The target was a YlxR family protein from Actinomycetota, or possibly one domain of it, with the sequence MGPERTCIGCRRRTPQAELARISWSDPDGGGQGGLVVGRGGVGRGAWLHPDVGCAEALRPGALARALRRPLTDGQVAALLTAWPPR

The starting binder was a nanobody of 118 residues: QVQLVESGGGLVQAGGSLRLSCAASGSTFSDKVMGWYRQAPGKERELVAAIGPGRARSYYADSVKGRFTISRDNAKNTVYLQMNSLKPEDTAVYYCAARRLTSYYQYWGQGTQVTVSS

Predicted complex (target, then binder):
Amino acid sequence: MGPERTCIGCRRRTPQAELARISWSDPDGGGQGGLVVGRGGVGRGAWLHPDVGCAEALRPGALARALRRPLTDGQVAALLTAWPPR
Amino acid sequence: QVQLVESGGGLVQAGGSLRLSCAASGSTFSDKVMGWYRQAPGKERELVAAIGPGRARSYYADSVKGRFTISRDNAKNTVYLQMNSLKPEDTAVYYCAARRLTSYYQYWGQGTQVTVSS
């Protein structure tokens, strides 16, 4: 029984193991950071079911609010065109 | 490493069409999100269209919806941008880009110039 997180798409509390983690990564510090999917990231994460339904349920700005950083529409869209992650 | 080479840019009159191609070499192409970005003089680079791996969804910027189509051919490791009903506002350097979801790193091509005359 692992920790639970709220999916930012459907807003249901869910065991973390069932969700994909999205975070901001800028390891070079050069301002060329981006959104990444995976459990190895440091810092604040957002959690989303790895299915198309929750990606489509994601409200505008929800990911930026969850990560507490501004994101462009393109950054969000580029990530979501590949949803669900494998 | 992935290398990306764009082609198909050029000068075209308003209302015309161009097809851009981006050939990828290096690591697995089929697992990548592919995108076309453009940058006009004095403006920031903007995402024009993106296509995910596999039978993936596509994204289009509002300014190009209905006129541009992104597609990919995984057998040829190539992504395309079909640009129809071109307008002078579409004038820019167009860049192909690729990334995996598990890495923030985006590979870029060197760009191809598209110029639309009125």
């Amino acid at each position: 029984m692992g920790p639970e997180r709220t999916c930012i798409g459907c807003r249901r509390r869910t065991p973390q193991a069932e969700l994909a983690r999205i975070s901001w990564s800028d390891p070079d510090g050069g301002g060329q950071g981006g959104l990444v999917v995976g459990r190895g990231g440091v810092g604040r994460g957002a959690w989303l079911h790895p299915d198309v339904g929750c990606a489509e349920a994601l409200r505008p700005g929800a990911l930026a609010r969850a990560l507490r950083r501004p994101l462009t529409d393109g950054q969000v869209a580029a990530l979501l065109t590949a949803w669900p992650p494998r | 490493q992935v290398q990306l080479v764009e082609s198909g840019g050029g000068l075209v009159q308003a209302g015309g069409s161009l097809r851009l191609s981006c050939a990828a070499s290096g690591s697995t192409f089929s697992d990548k999100v592919m995108g076309w970005y453009r940058q006009a003089p004095g403006k920031e680079r903007e995402l024009v269209a993106a296509i995910g791996p596999g039978r993936a969804r596509s994204y289009y910027a509002d300014s190009v919806k209905g006129r541009f189509t992104i597609s990919r051919d995984n057998a040829k490791n190539t992504v395309y941008l079909q640009m129809n009903s071109l307008k002078p506002e579409d004038t820019a350097v167009y860049y192909c880009a690729a990334r995996r979801l598990t890495s923030y790193y985006q590979y870029w091509g060197q760009g191809t110039q598209v110029t639309v005359s009125s």

Residues are numbered sequentially along each chain, not by an antibody scheme. The site on the target combined strand residues Ser25 and Gly34 to Val37, a helical stretch from Gly74 to Ala82, and loop residues including Pro27 and Pro85. The binder's CDR2 lay against the helix, while CDR3 reached the strands. All structures and outcomes here came from computation, and no affinity was measured.

Round 1 made S103P in CDR3, which scored far below the starting design. The binder's Ser103 had only grazed target Val36, yet the variant could not be placed reliably. Proline lacks a backbone NH and restricts the chain, so it may have distorted the loop.

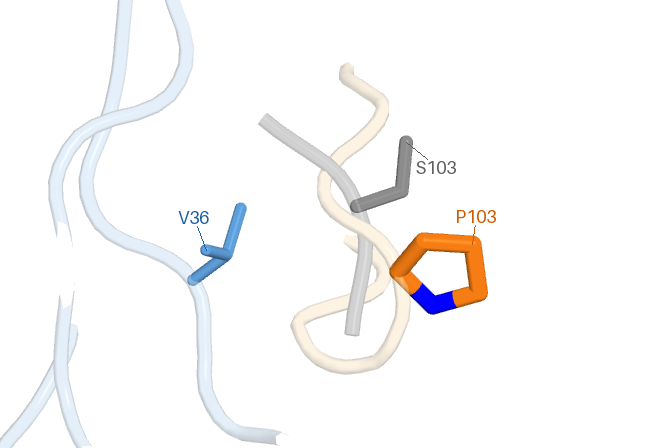
S103P beside target Val36, with the old side chain gray, the new one orange and the target blue. These views use one predicted model apiece and draw its polar contacts as dashes; the discussion ignores those that don't recur across predictions.

Round 2 combined D31F, G52V, Y59F and L101I, and was predicted to destabilize the complex greatly. The binder's Leu101 had paired its backbone with target Val37 and rested its side chain among Val37, Leu79, Ala82 and Pro85. The other three positions had made lesser contacts. No dependable pose emerged, and no single substitution could be blamed.

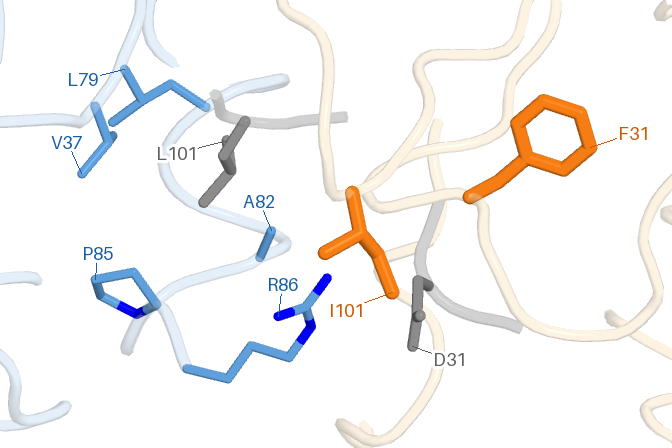
L101I and D31F, laid onto the earlier pose, near target Val37, Leu79, Ala82, Pro85 and Arg86.

The pair G52Y and R99S, in round 3, scored far below the start. The binder's Gly52 had sat beside target Thr81 and Ala82, and its Arg99 had hydrogen-bonded to the backbone of target Leu35. The variant's placement was uncertain, but tyrosine may have crowded the helix, and serine may have been too short to reach the strand.

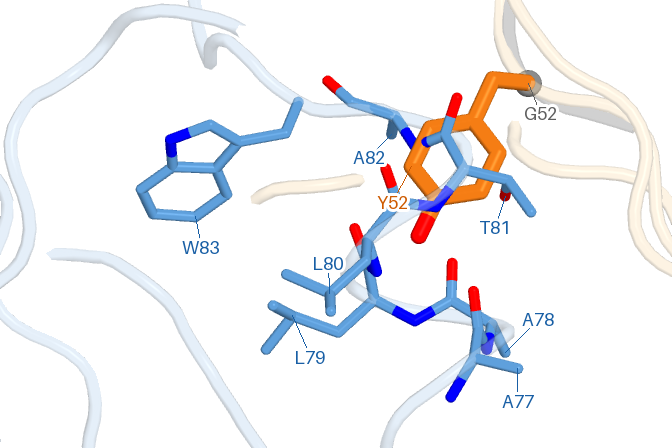
G52Y, laid onto the earlier pose, with target residues Ala77 to Trp83.

In round 4, R57Y with Y104V was predicted to destabilize the complex. The binder's Arg57 had brushed target residues including Glu56 and Thr81, while its Tyr104 had lain against Ser25 and Pro27. Without a trustworthy pose, the contacts offered no explanation, and the starting design was retained.

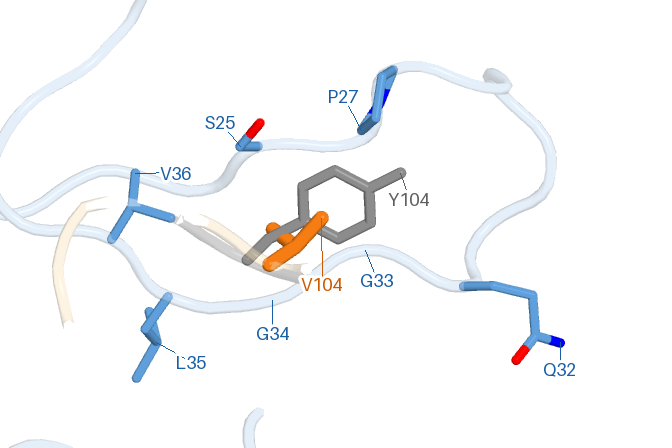
Y104V with target Ser25, Pro27 and Gln32 to Val36.

Round 5 introduced Y59A and Y104P, which scored far above the start and became the working design. In CDR2, Ala59 still met target Ala77, so that contact needed no aromatic ring. In CDR3, Pro104 kept target Ser25 and Pro27 and added Gly33, Gly34 and Val36. A compact, rigid ring plausibly suited this glycine-rich surface, although the two substitutions were not tested separately.

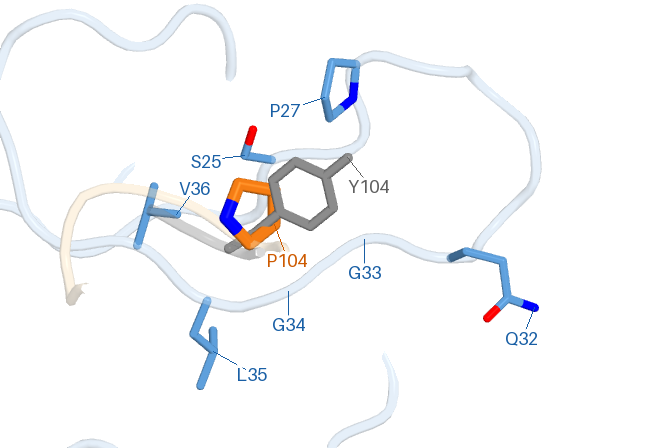
Y104P with target Ser25, Pro27 and Gln32 to Val36.

R99P, L101I, S103A and P104L followed in round 6, with a large predicted destabilization. The substitutions removed the side chain that bonded to target Leu35, reshaped the one beside Val37, and replaced the proline lying over Gly33 and Gly34. So much change in CDR3 may have altered its conformation, and no reliable pose was found.

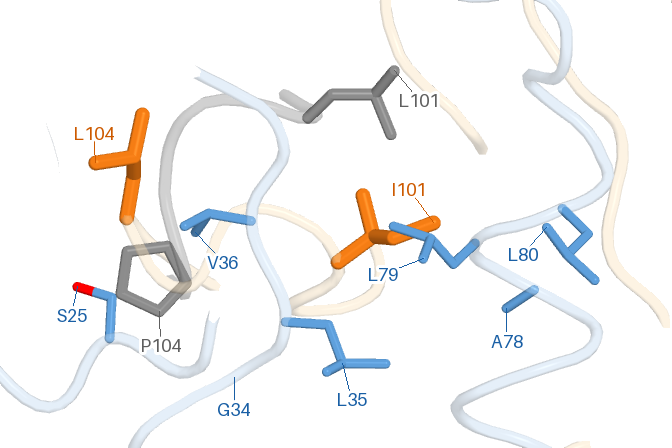
L101I and P104L, laid onto the earlier pose, with target Ser25, Gly34 to Val36 and Ala78 to Leu80.

Round 7 tested Y105M alone, and it scored below the working design. The binder's Tyr105 had leaned on target Pro27 and hydrogen-bonded to Asp28, whereas methionine made no lasting contact. Aromatic faces stack well against proline, and a flexible chain was probably a poor replacement.

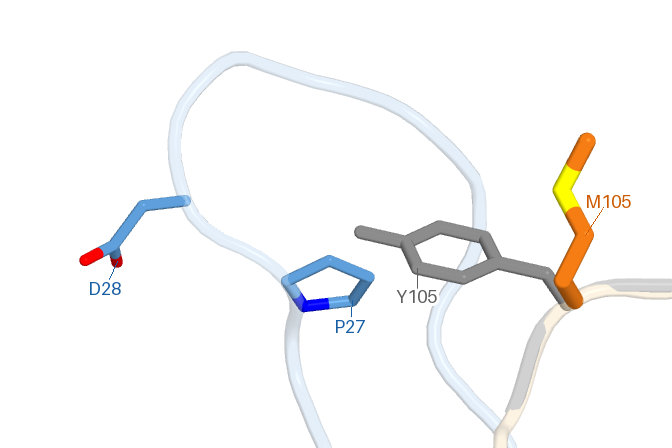
Y105M near target Pro27 and Asp28.

Round 8 paired I51Q with L101Y and was predicted to destabilize the complex substantially. The binder's position 51 only skimmed target Thr81 in either form. Tyr101 kept the backbone bond to target Val37 and the nonpolar contacts, and even added a hydrogen bond to the backbone of Arg86. The contacts therefore did not explain the loss, though glutamine may have disturbed the nanobody's own core.

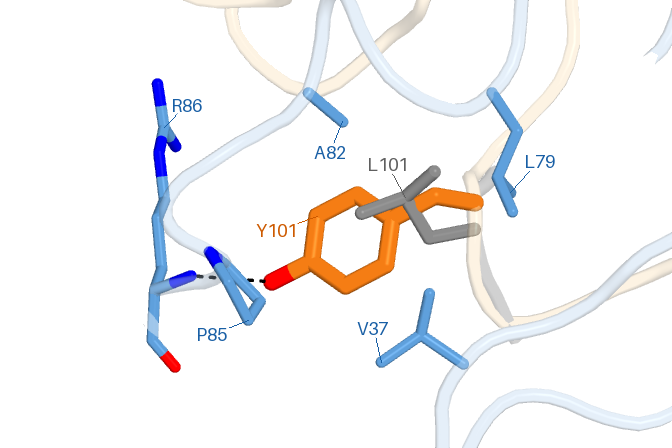
L101Y among target Val37, Leu79, Ala82, Pro85 and Arg86.

In round 9, R57W, R99M, T102Q and Y105N together scored far below the working design. Three of the replaced side chains had been making hydrogen bonds: Arg57 to the backbone of target Leu80, Arg99 to that of Leu35, and Tyr105 to Asp28. Their combined loss may have mattered, but the variant's pose was too uncertain to tell.

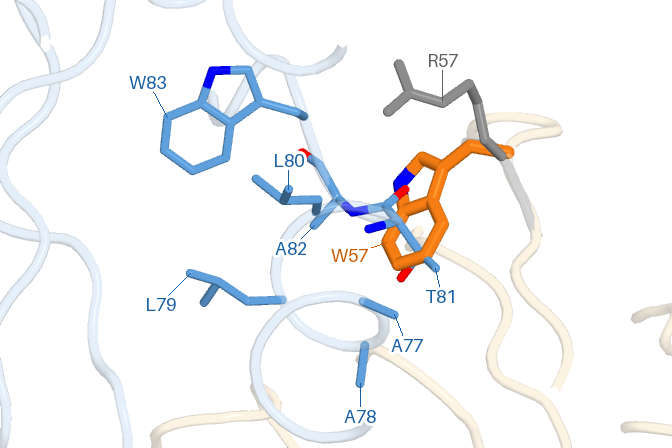
R57W, laid onto the earlier pose, with target residues Ala77 to Trp83.

Round 10 made P104F and Y105K, and the score fell far below that of the working design. Phe104 covered much the same target surface as proline but missed Val36. Lys105 lost both Pro27 and Asp28, forming no persistent salt bridge despite the nearby acid. Either substitution could have contributed.

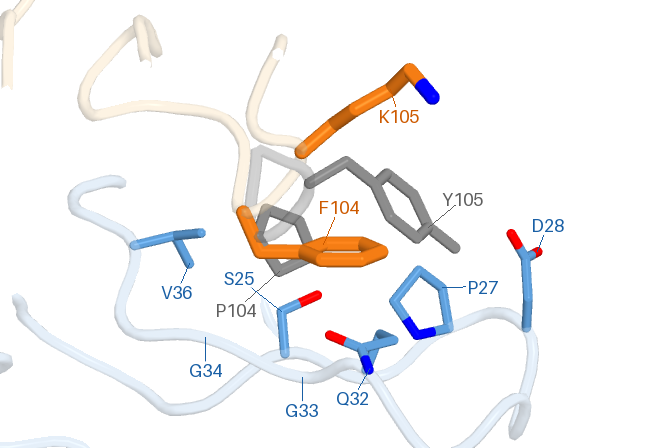
P104F and Y105K with target Ser25, Pro27, Asp28, Gln32 to Gly34 and Val36.

Y105W, the only substitution in round 11, was predicted to destabilize the complex markedly. Tryptophan touched target Pro27 and Asp28 but lacked the tyrosine's hydrogen bond. Since it kept contact with the loop, its larger ring system may simply have fitted this spot poorly.

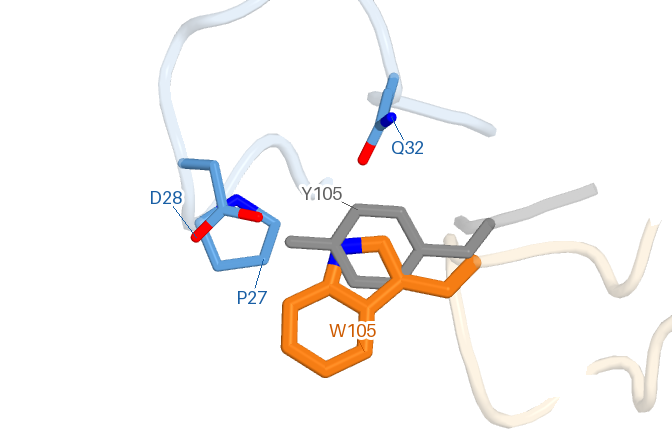
Y105W near target Pro27, Asp28 and Gln32.

Round 12 made R99K, which was predicted to stabilize the complex and was carried forward. Lysine hydrogen-bonded to the backbone of target Leu35, just as arginine had. Its smaller charged tip may have fitted better, but the contacts did not reveal why. In the new working design, the binder's Tyr105 still met target Pro27 but no longer bonded to Asp28.

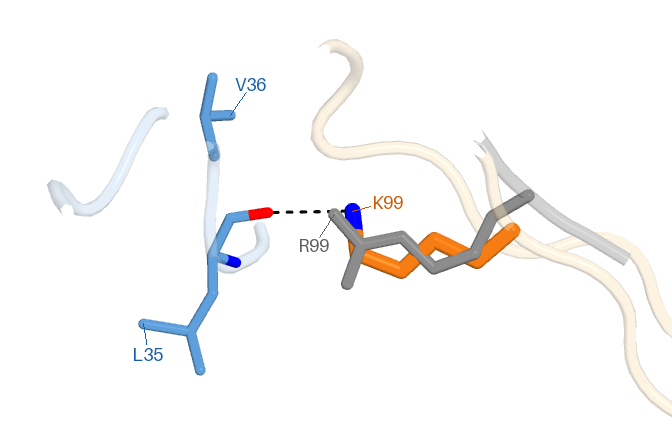
R99K beside target Leu35 and Val36.

K99I and Y105F, in round 13, scored far below the working design. Isoleucine could not supply the side-chain bond to target Leu35 and met Ala78 instead. The pose shifted, moving Phe105 from target Pro27 to Gly74. The binder's Leu101 gained a backbone bond to Leu35, but its Leu47, Ala50 and Gly52 lost their hold on the helix. This suggested that the lysine had helped keep the binder in register.

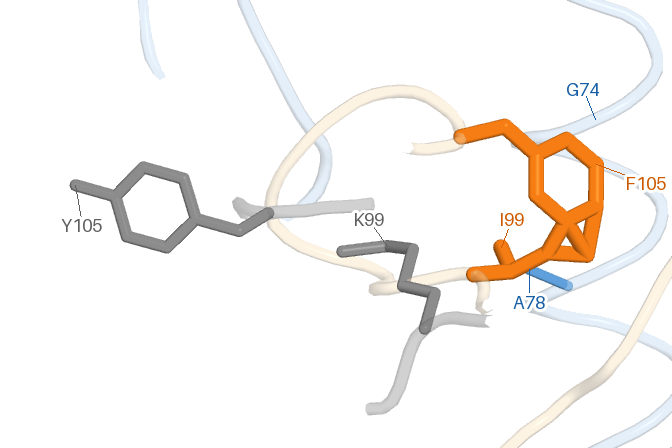
Y105F and K99I near target Gly74 and Ala78, with the old binder laid onto the new pose.

Round 14 brought together P53I, R55F, L101W and Y105I, for a large predicted destabilization. Trp101 kept the backbone bond to target Val37 but traded Pro85 for Leu79 and Trp83. Ile53 retained only a faint contact with Ala82, Ile105 lost Pro27, and position 55 stayed away from the target. The binder's Ala50, Gly52 and Ala59 also lost their helix contacts, perhaps because the added bulk pushed CDR2 away.

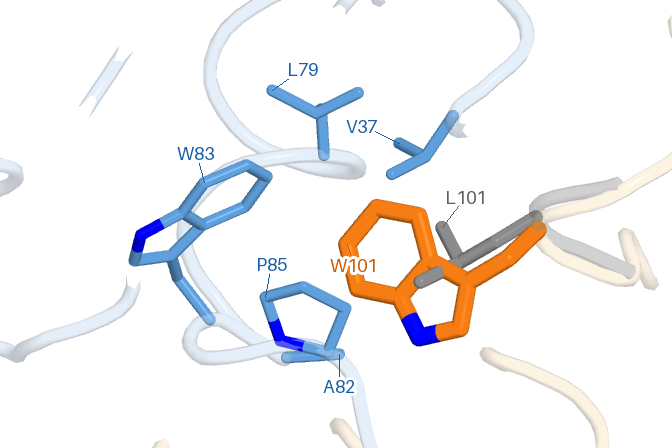
L101W among target Val37, Leu79, Ala82, Trp83 and Pro85.

Round 15 combined K32Y, V33I, S58T and R100L, which scored above the working design and replaced it. Where the binder's Val33 had only approached the helix, Ile33 settled against target Ala78, Leu79 and Ala82. Position 58 still just grazed target Thr81, and positions 32 and 100 made no sustained contact. Isoleucine's extra carbon offered the most visible explanation, but its effect was not isolated.

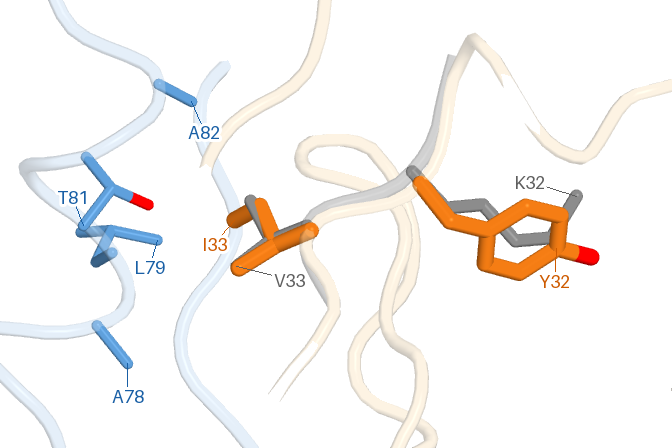
V33I and K32Y with target Ala78, Leu79, Thr81 and Ala82.

In round 16, G52A was predicted to destabilize the complex. The binder's Gly52 had made a backbone hydrogen bond to target Thr81, which alanine exchanged for simple contact. The binder's Arg57 gained a bond to the Thr81 backbone, but its Ile33 lost target Leu79. Even a methyl group seemed to hinder close approach to the helix.

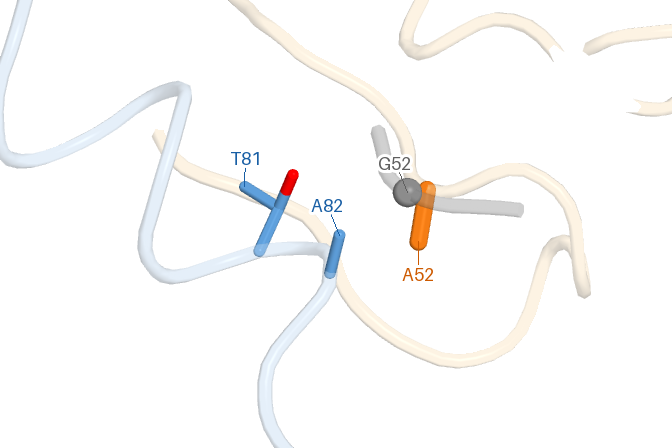
G52A beside target Thr81 and Ala82.

Round 17 tried Y105F alone, which scored about level with the working design and was not adopted. Phenylalanine lay against target Pro27 just as tyrosine had. In this background the hydroxyl appeared dispensable, which also pointed to K99I as the likelier cause of the loss in round 13.

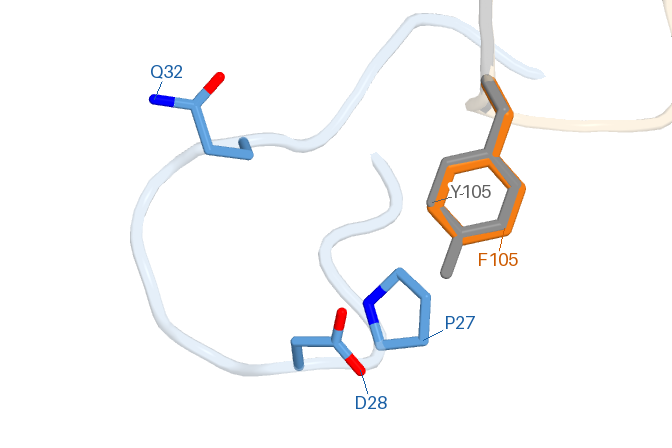
Y105F near target Pro27, Asp28 and Gln32.

Round 18 made I33M, R57A, L101I and P104T, and scored far below the working design. Met33 kept target Ala78 but lost Leu79 and Ala82. Ala57 gave up the arginine's contact with target Val52 and its salt bridge to Glu56, and Thr104 lost Gly33 and Gly34. Ile101 preserved the leucine's contacts, so the other three were the more apparent suspects.

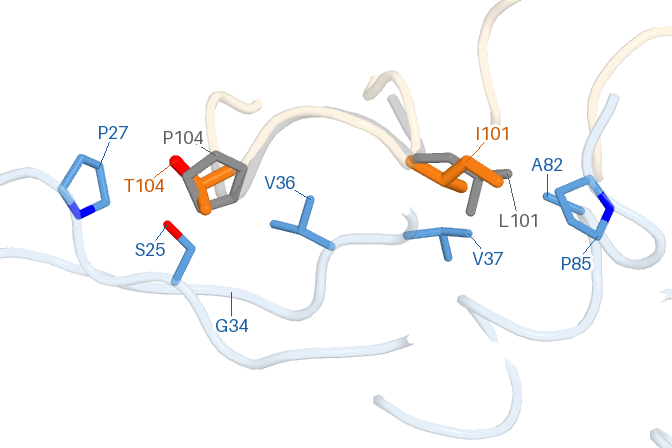
L101I and P104T with target Ser25, Pro27, Gly34, Val36, Val37, Ala82 and Pro85.

The best design overall was that of round 15, carrying K32Y, V33I, S58T, Y59A, R99K, R100L and Y104P. It scored far above the start, with a confidently predicted interface. Its sequence was QVQLVESGGGLVQAGGSLRLSCAASGSTFSDYIMGWYRQAPGKERELVAAIGPGRARTAYADSVKGRFTISRDNAKNTVYLQMNSLKPEDTAVYYCAAKLLTSPYQYWGQGTQVTVSS

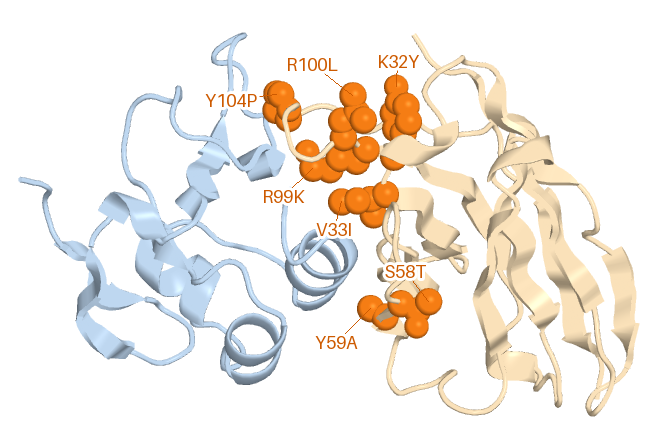
The whole final complex, with the target pale blue, the binder pale orange and side chains that differ from the start as orange spheres.

Along the target's strands, the predictions favored a CDR3 that engaged the exposed backbone. Lysine at binder position 99 served target Leu35 better than arginine did, while Leu101 paired with Val37 and filled the nonpolar patch formed with Leu79, Ala82 and Pro85. Compact Pro104 covered the target's glycines, and tyrosine or phenylalanine at 105 lay against its Pro27.

Against the helix, the predictions favored small or moderate binder side chains: Ile33, Leu47, Ala50, Pro53 and Ala59, with Gly52 allowing a backbone bond to target Thr81. The binder's Arg57 added a salt bridge to target Glu56. Single substitutions argued against alanine at binder position 52, proline at 103, and methionine or tryptophan at 105. Combined substitutions argued, less directly, against uncharged residues at 99, large aromatics at 101, and replacing Arg57 or Pro104.